Side-chain swaps in a minibinder against a Hyphomicrobiales outer membrane lipoprotein

The target was an outer membrane lipoprotein from Hyphomicrobiales.

Target sequence: MRTVRLLAASAALATLAGCQMAGPGSGPVVRAPSGVEGDWVGTDGVAVSRFSNGAFETYARDTGNKLAQGSYTMRDSRTIDITLTSLIRQTTSSVACSMATPSQLNCTSSTGNQFVLVRRSGVS

Starting binder sequence: PPLSADEFEARFGREFMAEARRNGISPEEARRLFRRIYKLYAAAPDAMDDFDFEDVKLYFRFLRAQQ

The two are predicted to dock like this:
Amino acid sequence: MRTVRLLAASAALATLAGCQMAGPGSGPVVRAPSGVEGDWVGTDGVAVSRFSNGAFETYARDTGNKLAQGSYTMRDSRTIDITLTSLIRQTTSSVACSMATPSQLNCTSSTGNQFVLVRRSGVS
Amino acid sequence: PPLSADEFEARFGREFMAEARRNGISPEEARRLFRRIYKLYAAAPDAMDDFDFEDVKLYFRFLRAQQ
């Protein structure tokens, strides 16, 4: 009467093996390099915008000097949210871009300014 | 929306040429620098409605520091 060991042991509850769906389909993965990574240029060719591993930077094309820096996240496979700070004015702004094609971004700033970035040629 | 090139020149051009002259910059070079300032202004993701001549001078100083 002390200890009863009803070892119905058999309950080989391998059902837990069914936890494969606990697999991380969507979890913490990846900031996989999306189609946005790389260098992009405004239509006037003045500045190069670089997307790399969550970092967003803008450089003067002719000198390579950094004009702005910040970060981006993918809202979905074609929508990018950017926060950046101008190194000239020390102002911070937000930009949302939509990937209209693999080589074109249509962007709108938080002040409503609209502009286009085209993937830098020679880098395909 | 950003000012057009003509509006930008109308608003800032005269003061900029005077500023460039005070810094020993030839008129030809000053005109090239002013065009670059406009292009950087217009290419900024959020060209601002409150952009004024102090900002022009910041851009001017920035471009000169690169040379």
């Amino acid at each position: 009467m002390r200890t009863v060991r009803l070892l119905a042991a058999s309950a080989a509850l391998a059902t837990l093996a069914g936890c494969q769906m606990a697999g991380p389909g969507s979890g913490p993965v990846v900031r996989a390099p999306s189609g946005v990574e790389g260098d992009w240029v405004g239509t006037d060719g003045v500045a190069v915008s670089r997307f790399s591993n969550g970092a967003f930077e803008t450089y003067a094309r002719d000198t390579g000097n950094k004009l702005a820096q910040g970060s981006y996240t993918m809202r979905d496979s074609r929508t990018i949210d950017i926060t950046l700070t101008s190194l000239i004015r020390q102002t911070t702004s937000s930009v949302a871009c939509s990937m209209a094609t693999p080589s074109q971004l249509n962007c709108t700033s938080s002040t409503g300014n609209q502009f286009v970035l085209v993937r830098r040629s020679g880098v395909s | 929306p950003p000012l057009s090139a003509d509006e930008f020149e109308a608003r800032f051009g005269r003061e900029f040429m005077a500023e460039a002259r005070r810094n020993g910059i030839s008129p030809e070079e000053a005109r090239r620098l002013f065009r670059r300032i406009y292009k950087l202004y217009a290419a900024a993701p959020d060209a601002m409605d409150d952009f004024d001549f102090e900002d022009v001078k910041l851009y001017f100083r920035f471009l000169r520091a690169q040379q």

All structures here were modelled, and all binding effects were predicted from them rather than measured.

Trial 1 made the swap R36Y in the binder's second helix, where the arginine formed a salt bridge with target D62. The variant ranked lower than the starting design. It could not be placed reliably on the target, so its contacts were unknown. Tyrosine has no positive charge to offer an aspartate, which was a likely reason for the loss.

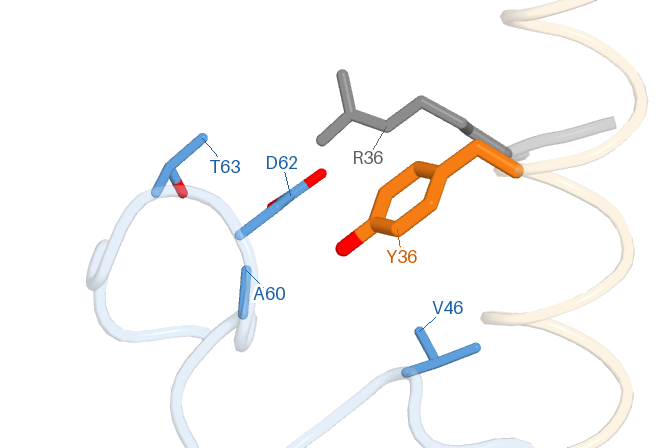
R36Y overlaid on the earlier pose near target V46, A60, D62 and T63, with the old side chain gray, the new one orange and target residues blue. Dashes in these pictures mark polar contacts in a single prediction; some don't hold up in repeat predictions, and the text doesn't count them.

Trial 2 tried D50E in the binder loop between the second and third helices, where D50 paired with target R89. This was predicted to be deleterious, and no dependable bound structure emerged. Glutamate keeps the charge but adds a methylene, so side-chain length or local loop geometry probably mattered here.

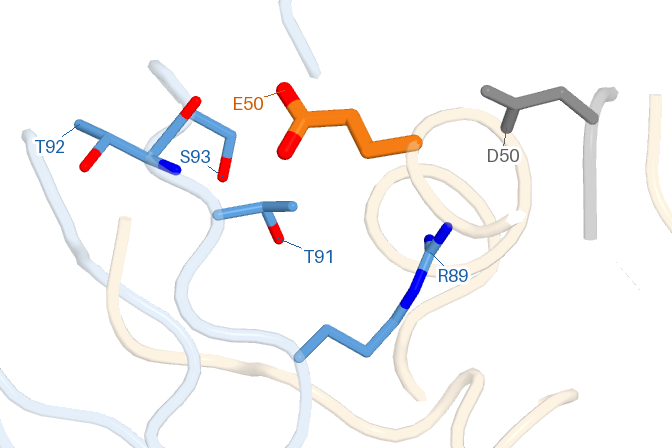
D50E superimposed on the earlier pose, beside target R89, T91, T92 and S93.

Trial 3 combined L40N, P45G and A65E. Binder L40, in the second helix, rested against target V46. The loop residue P45 sat on target L84 and F115 and made a backbone hydrogen bond to S109, while binder A65, in the third helix, had no consistent partner. The set came out behind in the prediction, with its placement uncertain. Removing two nonpolar contacts and loosening the loop could explain that, though no swap was tested alone.

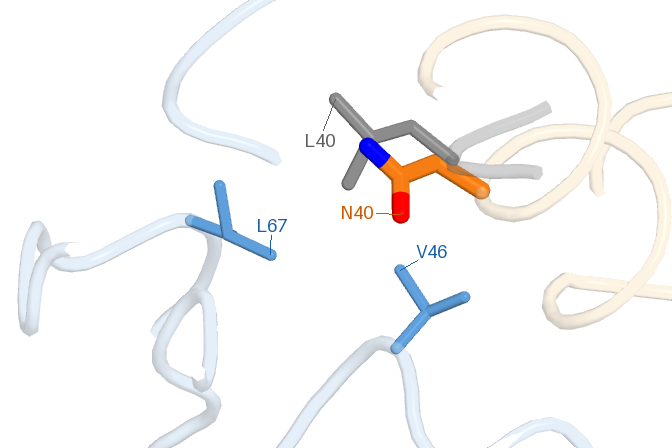
L40N laid over the earlier pose, with target V46 and L67.

Trial 4 applied R36E to the arginine that bridged to target D62. The result was a predicted loss, leaving the starting design as the current lead. No trustworthy pose was available, but a carboxylate here would be expected to repel D62 as well as forfeit the salt bridge.

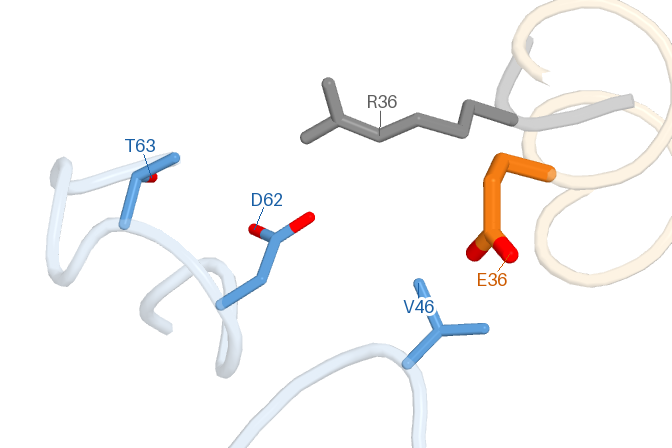
R36E in the frame of the earlier pose, near target V46, D62 and T63.

Trial 5 made Q66N near the end of the third helix, where the glutamine lay against target T63 and N65 and hydrogen bonded to both. It brought a large predicted gain and became the current lead. The shorter amide still touched target N65 but made neither hydrogen bond. The gain belonged to this single swap, yet the local contacts did not explain it.

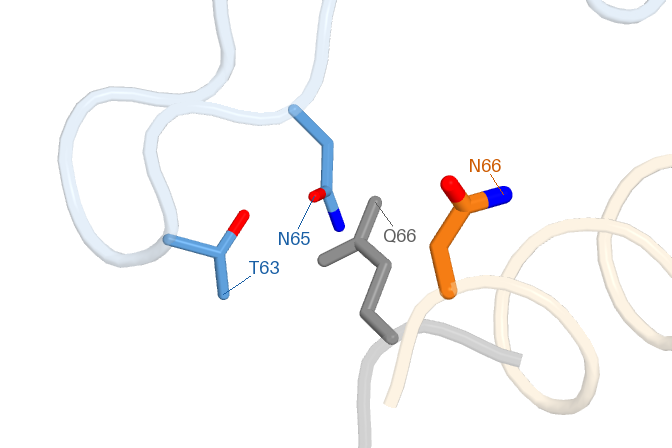
Q66N with target T63 and N65.

Trial 6 added I25V and D46E, both in loops. Binder I25 had no stable contact with the target, and D46 formed a salt bridge with target R89 in the current lead. The pair ranked higher, and both swaps were carried forward. V25 stayed out of steady contact, while E46 only grazed target S86, R89 and S93. Losing a salt bridge is no obvious route to improvement, so the cause was unclear and could have lain with either swap.

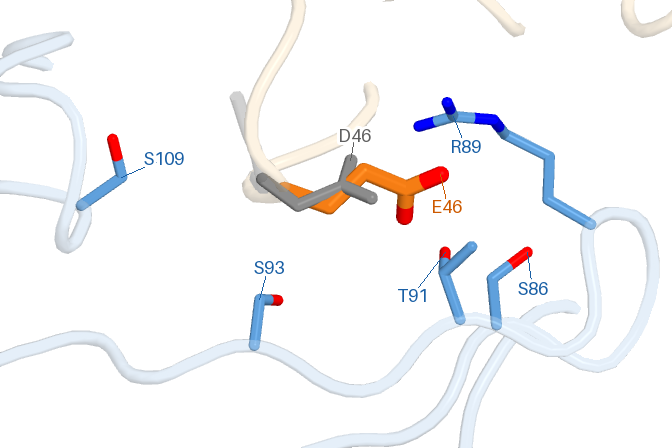
D46E among target S86, R89, T91, S93 and S109.

Trial 7 paired R36S with K39R in the second helix. At this stage binder R36 only brushed target D62 and T63, and K39 leaned on target V46. The variant ranked far lower and had no well-defined binding mode. Even a loosely placed arginine may have supplied useful attraction to D62, although the two swaps were not separated.

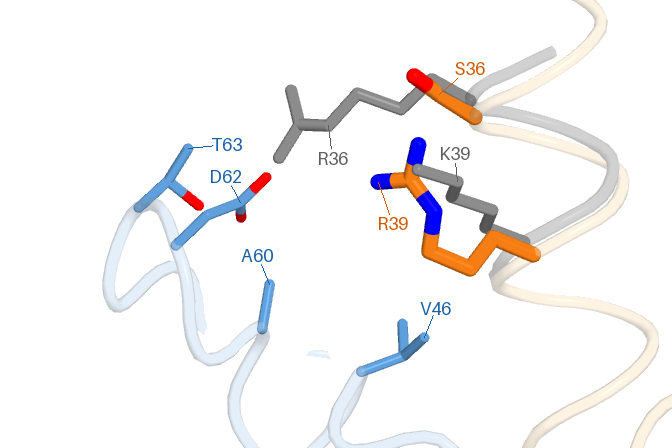
R36S and K39R overlaid on the earlier pose, with target V46, A60, D62 and T63.

Trial 8 combined K39R with the loop swaps E46D and M48S. Beforehand, K39 lay against target V46, E46 skimmed target S86, R89 and S93, and M48 made marginal contact with R89. The combination was predicted to be beneficial and became the current lead.

Binder R39 kept the V46 contact, and S48 lightly touched target T111. The restored D46 regained its salt bridge to R89 and made a backbone hydrogen bond to T111. Nearby, binder A44 gained a backbone hydrogen bond to target N113, and P45 gained one to target S109 along with contact to L84, while binder D50 lost its bridge to R89. The loop seemed to have seated more closely, though the credit belonged to the three swaps jointly. Since K39R was tolerated here, R36S became the likelier culprit in trial 7.

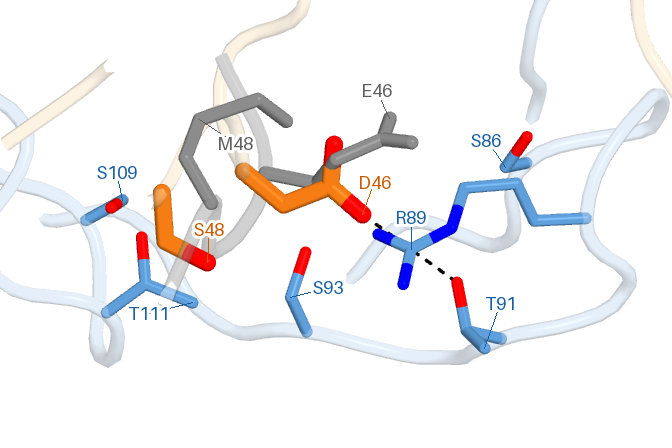
E46D and M48S with target S86, R89, T91, S93, S109 and T111.

Trial 9 introduced A43E, P45A and F62W. A43, in the second helix, touched target V46. P45 sat on target L84 and F115, with backbone hydrogen bonds to S109 and N113. F62, in the third helix, nestled against target N65, L67 and I88. The outcome was a large predicted loss, without a reliable complex to inspect. A charge beside valine, a more flexible loop and an oversized ring were all plausible causes.

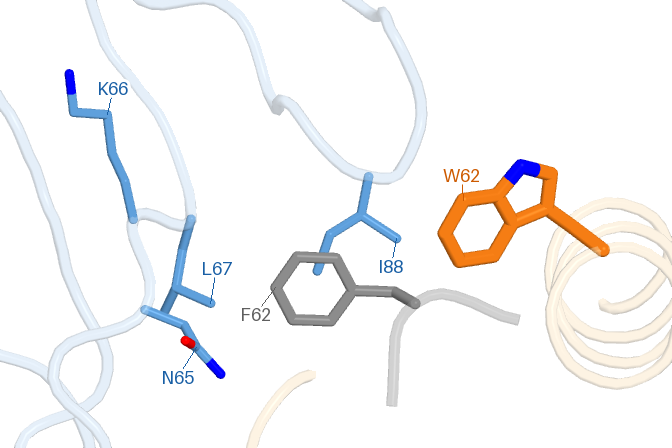
F62W superimposed on the earlier pose, near target N65, K66, L67 and I88.

Trial 10 made P1L, P2L and D46Y. At the binder's N terminus, P1 had no regular partner and P2 just reached target N113. D46 held its salt bridge to target R89 and its backbone hydrogen bond to T111. The variant came out far behind in the prediction. Binder L1 now grazed N113, L2 had no lasting contact, and Y46 lay against target L84. Binder D50 took over R89, but the backbone bonds from A44 to target N113 and from P45 to target S109 disappeared. This suggested that the bulky ring had unseated the loop, though the terminal swaps may have contributed.

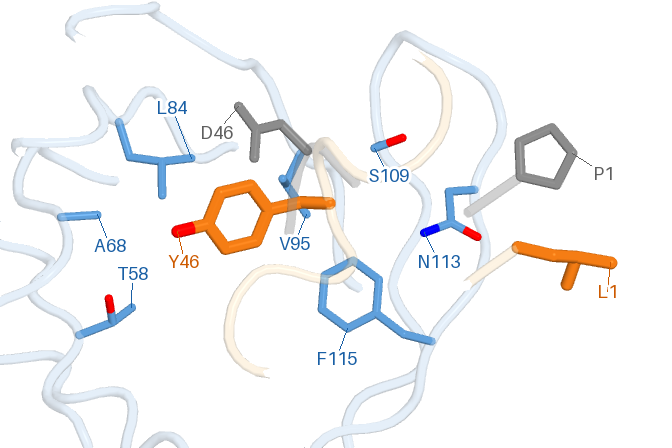
D46Y and P1L with target T58, A68, L84, V95, S109, N113 and F115.

Trial 11 grouped D50E, F51K and F62T. In the binder loop, D50 brushed target R89 and F51 rested against it, while F62 covered target N65, L67 and I88. This was predicted to be strongly deleterious, and the binder's position was left unresolved. Lysine would presumably put a like charge beside R89, and threonine would cover much less of the nonpolar patch than phenylalanine. D50E had also ranked lower by itself in the starting design.

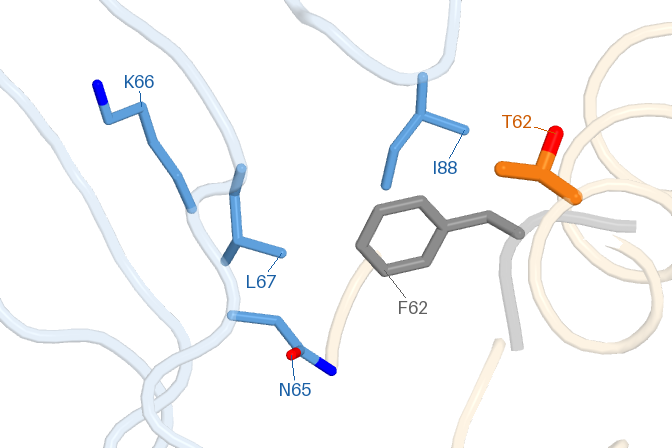
F62T laid over the earlier pose, beside target N65, K66, L67 and I88.

Trial 12 changed neighbouring loop residues with D46H and A47I. Both originals made backbone hydrogen bonds to target T111, and D46 also paired with target R89. The variant ranked much lower. H46 settled against target L84, and I47 only skimmed target N113. Binder P45 lost its L84 contact, A44 lost its bond to N113, and D50 again picked up R89. The resemblance to trial 10 suggested that a ring at position 46 pulls the loop out of place, although the branched isoleucine could have done harm too.

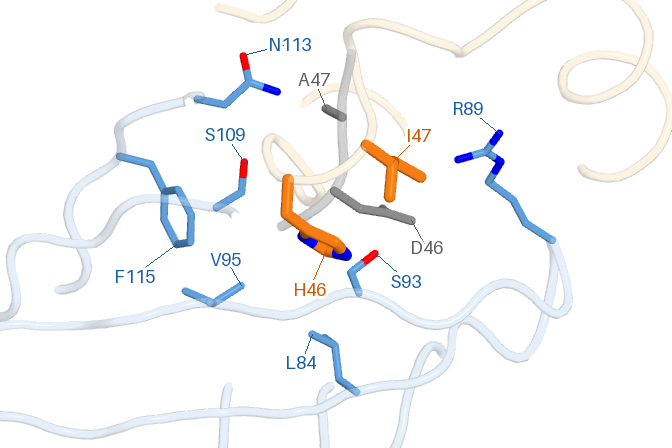
D46H and A47I with target L84, R89, S93, V95, S109, N113 and F115.

Trial 13 tested P45M with D46E. The proline had contacted target L84 and F115 and bonded through the backbone to S109 and N113, while the aspartate had engaged target R89 and T111. A large predicted loss followed. M45 reached target F56 and F115, and both E46 and binder D50 formed salt bridges with R89, but positions 45 and 46 no longer made their backbone hydrogen bonds. Extra charge pairing apparently could not replace them. Because an earlier lead had carried E46, removing the proline was the stronger suspect.

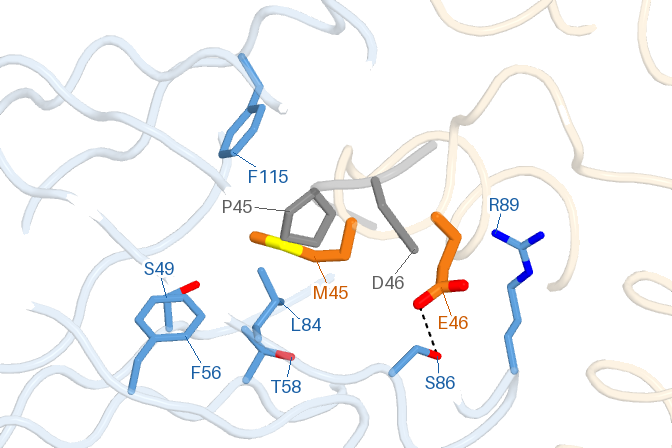
P45M and D46E among target S49, F56, T58, L84, S86, R89 and F115.

Trial 14 made the single swap D50V at a loop residue that had only slight contact with target R89. It came out far behind in the prediction and gave no convincing bound arrangement. So light a contact did not account for so large an effect. Since glutamate had also lost here, the short aspartate may have helped shape the loop while keeping negative charge near R89.

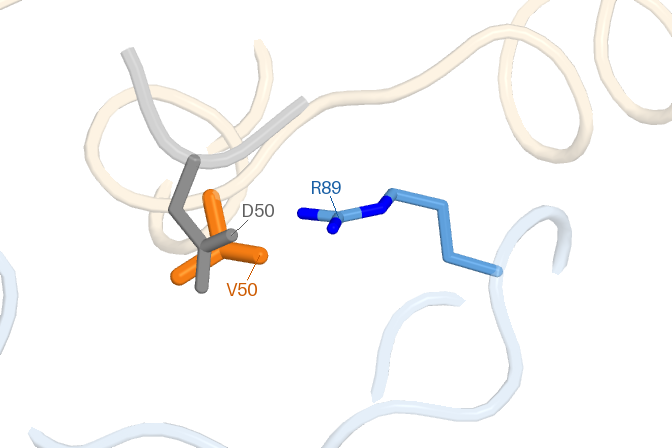
D50V overlaid on the earlier pose, next to target R89.

Trial 15 combined R36W and F51D, replacing the helix arginine that bridged to target D62 and the loop phenylalanine that lay against target R89. The pair ranked far lower, and its contacts could not be established. Tryptophan cannot form the salt bridge, and aspartate, though opposite in charge to R89, lacks a broad face for it to rest on. Either change could have been responsible.

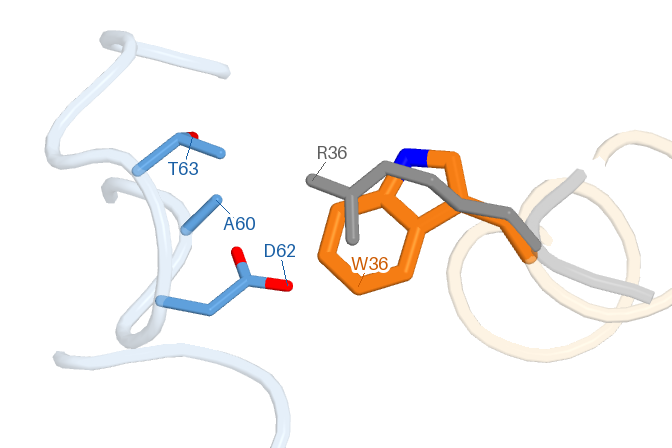
R36W in the frame of the earlier pose, with target A60, D62 and T63.

Trial 16 made D46G and N66Q. D46 tied the loop to target R89 and T111, and N66 touched target N65 from the third helix. The variant was predicted to be strongly deleterious, with no secure placement. Glycine removed the carboxylate and probably loosened the loop, while N66Q undid the favourable swap of trial 5, so both may have played a part.

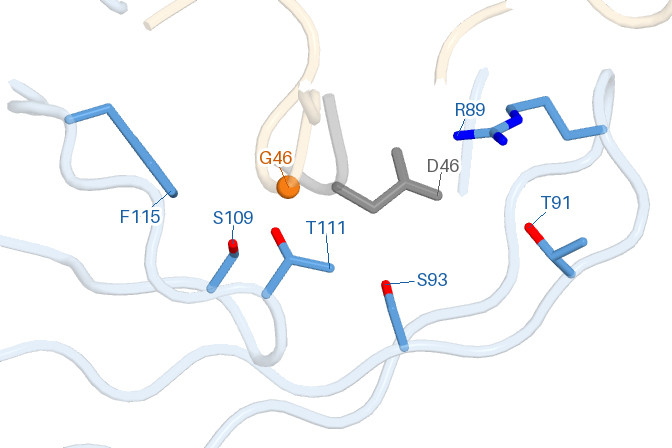
D46G with target R89, T91, S93, S109, T111 and F115.

Trial 17 put two serines into the loop through P45S and D46S. The old residues had supplied the nonpolar contact with target L84 and F115, the bridge to R89, and backbone bonds to S109, T111 and N113. The predicted loss was large, and the bound geometry was uncertain. Serine can hydrogen bond, but it offers neither proline's rigid ring nor aspartate's charge, which likely left the loop poorly anchored.

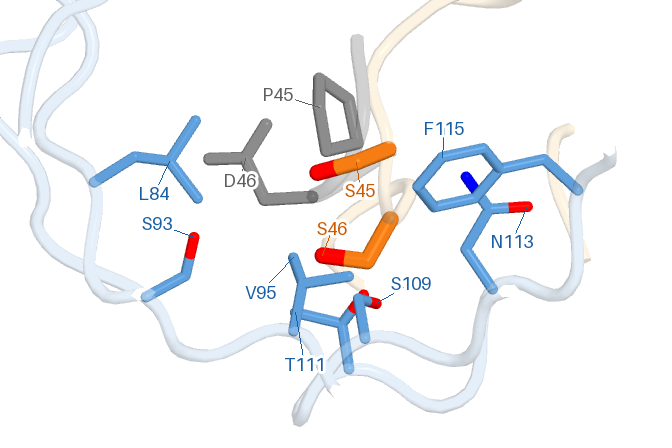
P45S and D46S superimposed on the earlier pose, with target L84, S93, V95, S109, T111, N113 and F115.

Trial 18 paired P2D with R36V. The N-terminal P2 had grazed target N113, and R36 had formed the salt bridge with target D62. The variant ranked much lower and yielded no reliable complex. P2D could not be excluded as a cause, but the result matched every other variant that removed the positive charge at position 36.

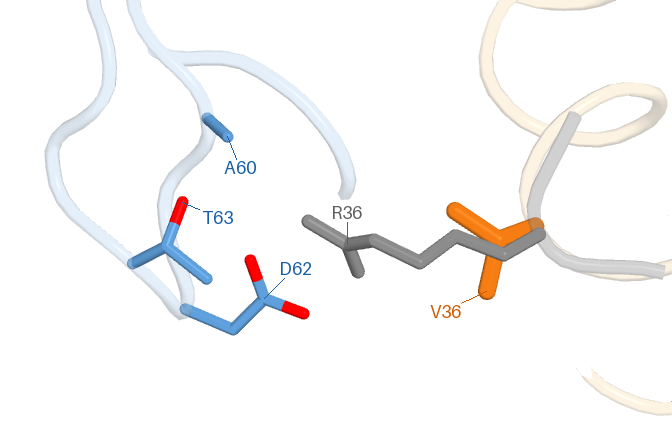
R36V laid over the earlier pose, near target A60, D62 and T63.

The best design overall was the one from trial 8. It differed from the start by I25V, K39R, M48S and Q66N, ranked far higher than the start, and had a confidently modelled interface.

Final binder sequence: PPLSADEFEARFGREFMAEARRNGVSPEEARRLFRRIYRLYAAAPDASDDFDFEDVKLYFRFLRANQ

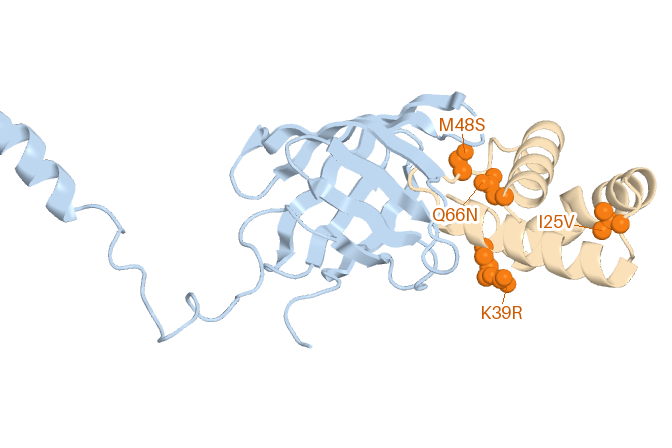
The whole final complex, with the target pale blue, the binder pale orange and the side chains that differ from the start as orange spheres.

Taken together, the predictions favoured a binder with a compact, well-defined loop at positions 44 to 47. Proline at 45 covered target L84 and F115, aspartate at 46 paired with target R89, and these two and their flanking alanines made backbone hydrogen bonds to target S109, T111 and N113. Glutamate at 46 was acceptable in one background, whereas every variant with a ring, glycine or serine there ranked far lower. Every replacement of P45 also lost. Swaps at both positions always came with others, so those preferences were inferences.

Around that loop, the favoured design surrounded target R89 with acidic and aromatic side chains: binder D46, F51, D55 and Y59, of which the last two were never varied. It offered R36 to target D62, R39 and A43 to target V46, L40 to target L67, and F62 to both L67 and I88. The clearest evidence, from single swaps, favoured arginine at 36, aspartate at 50, and asparagine over glutamine at 66 beside target N65. The predictions argued against removing the charge at 36, replacing D50 even where it seemed hardly involved, and combinations that made the loop bulkier or floppier or gave up the phenylalanines at 51 and 62.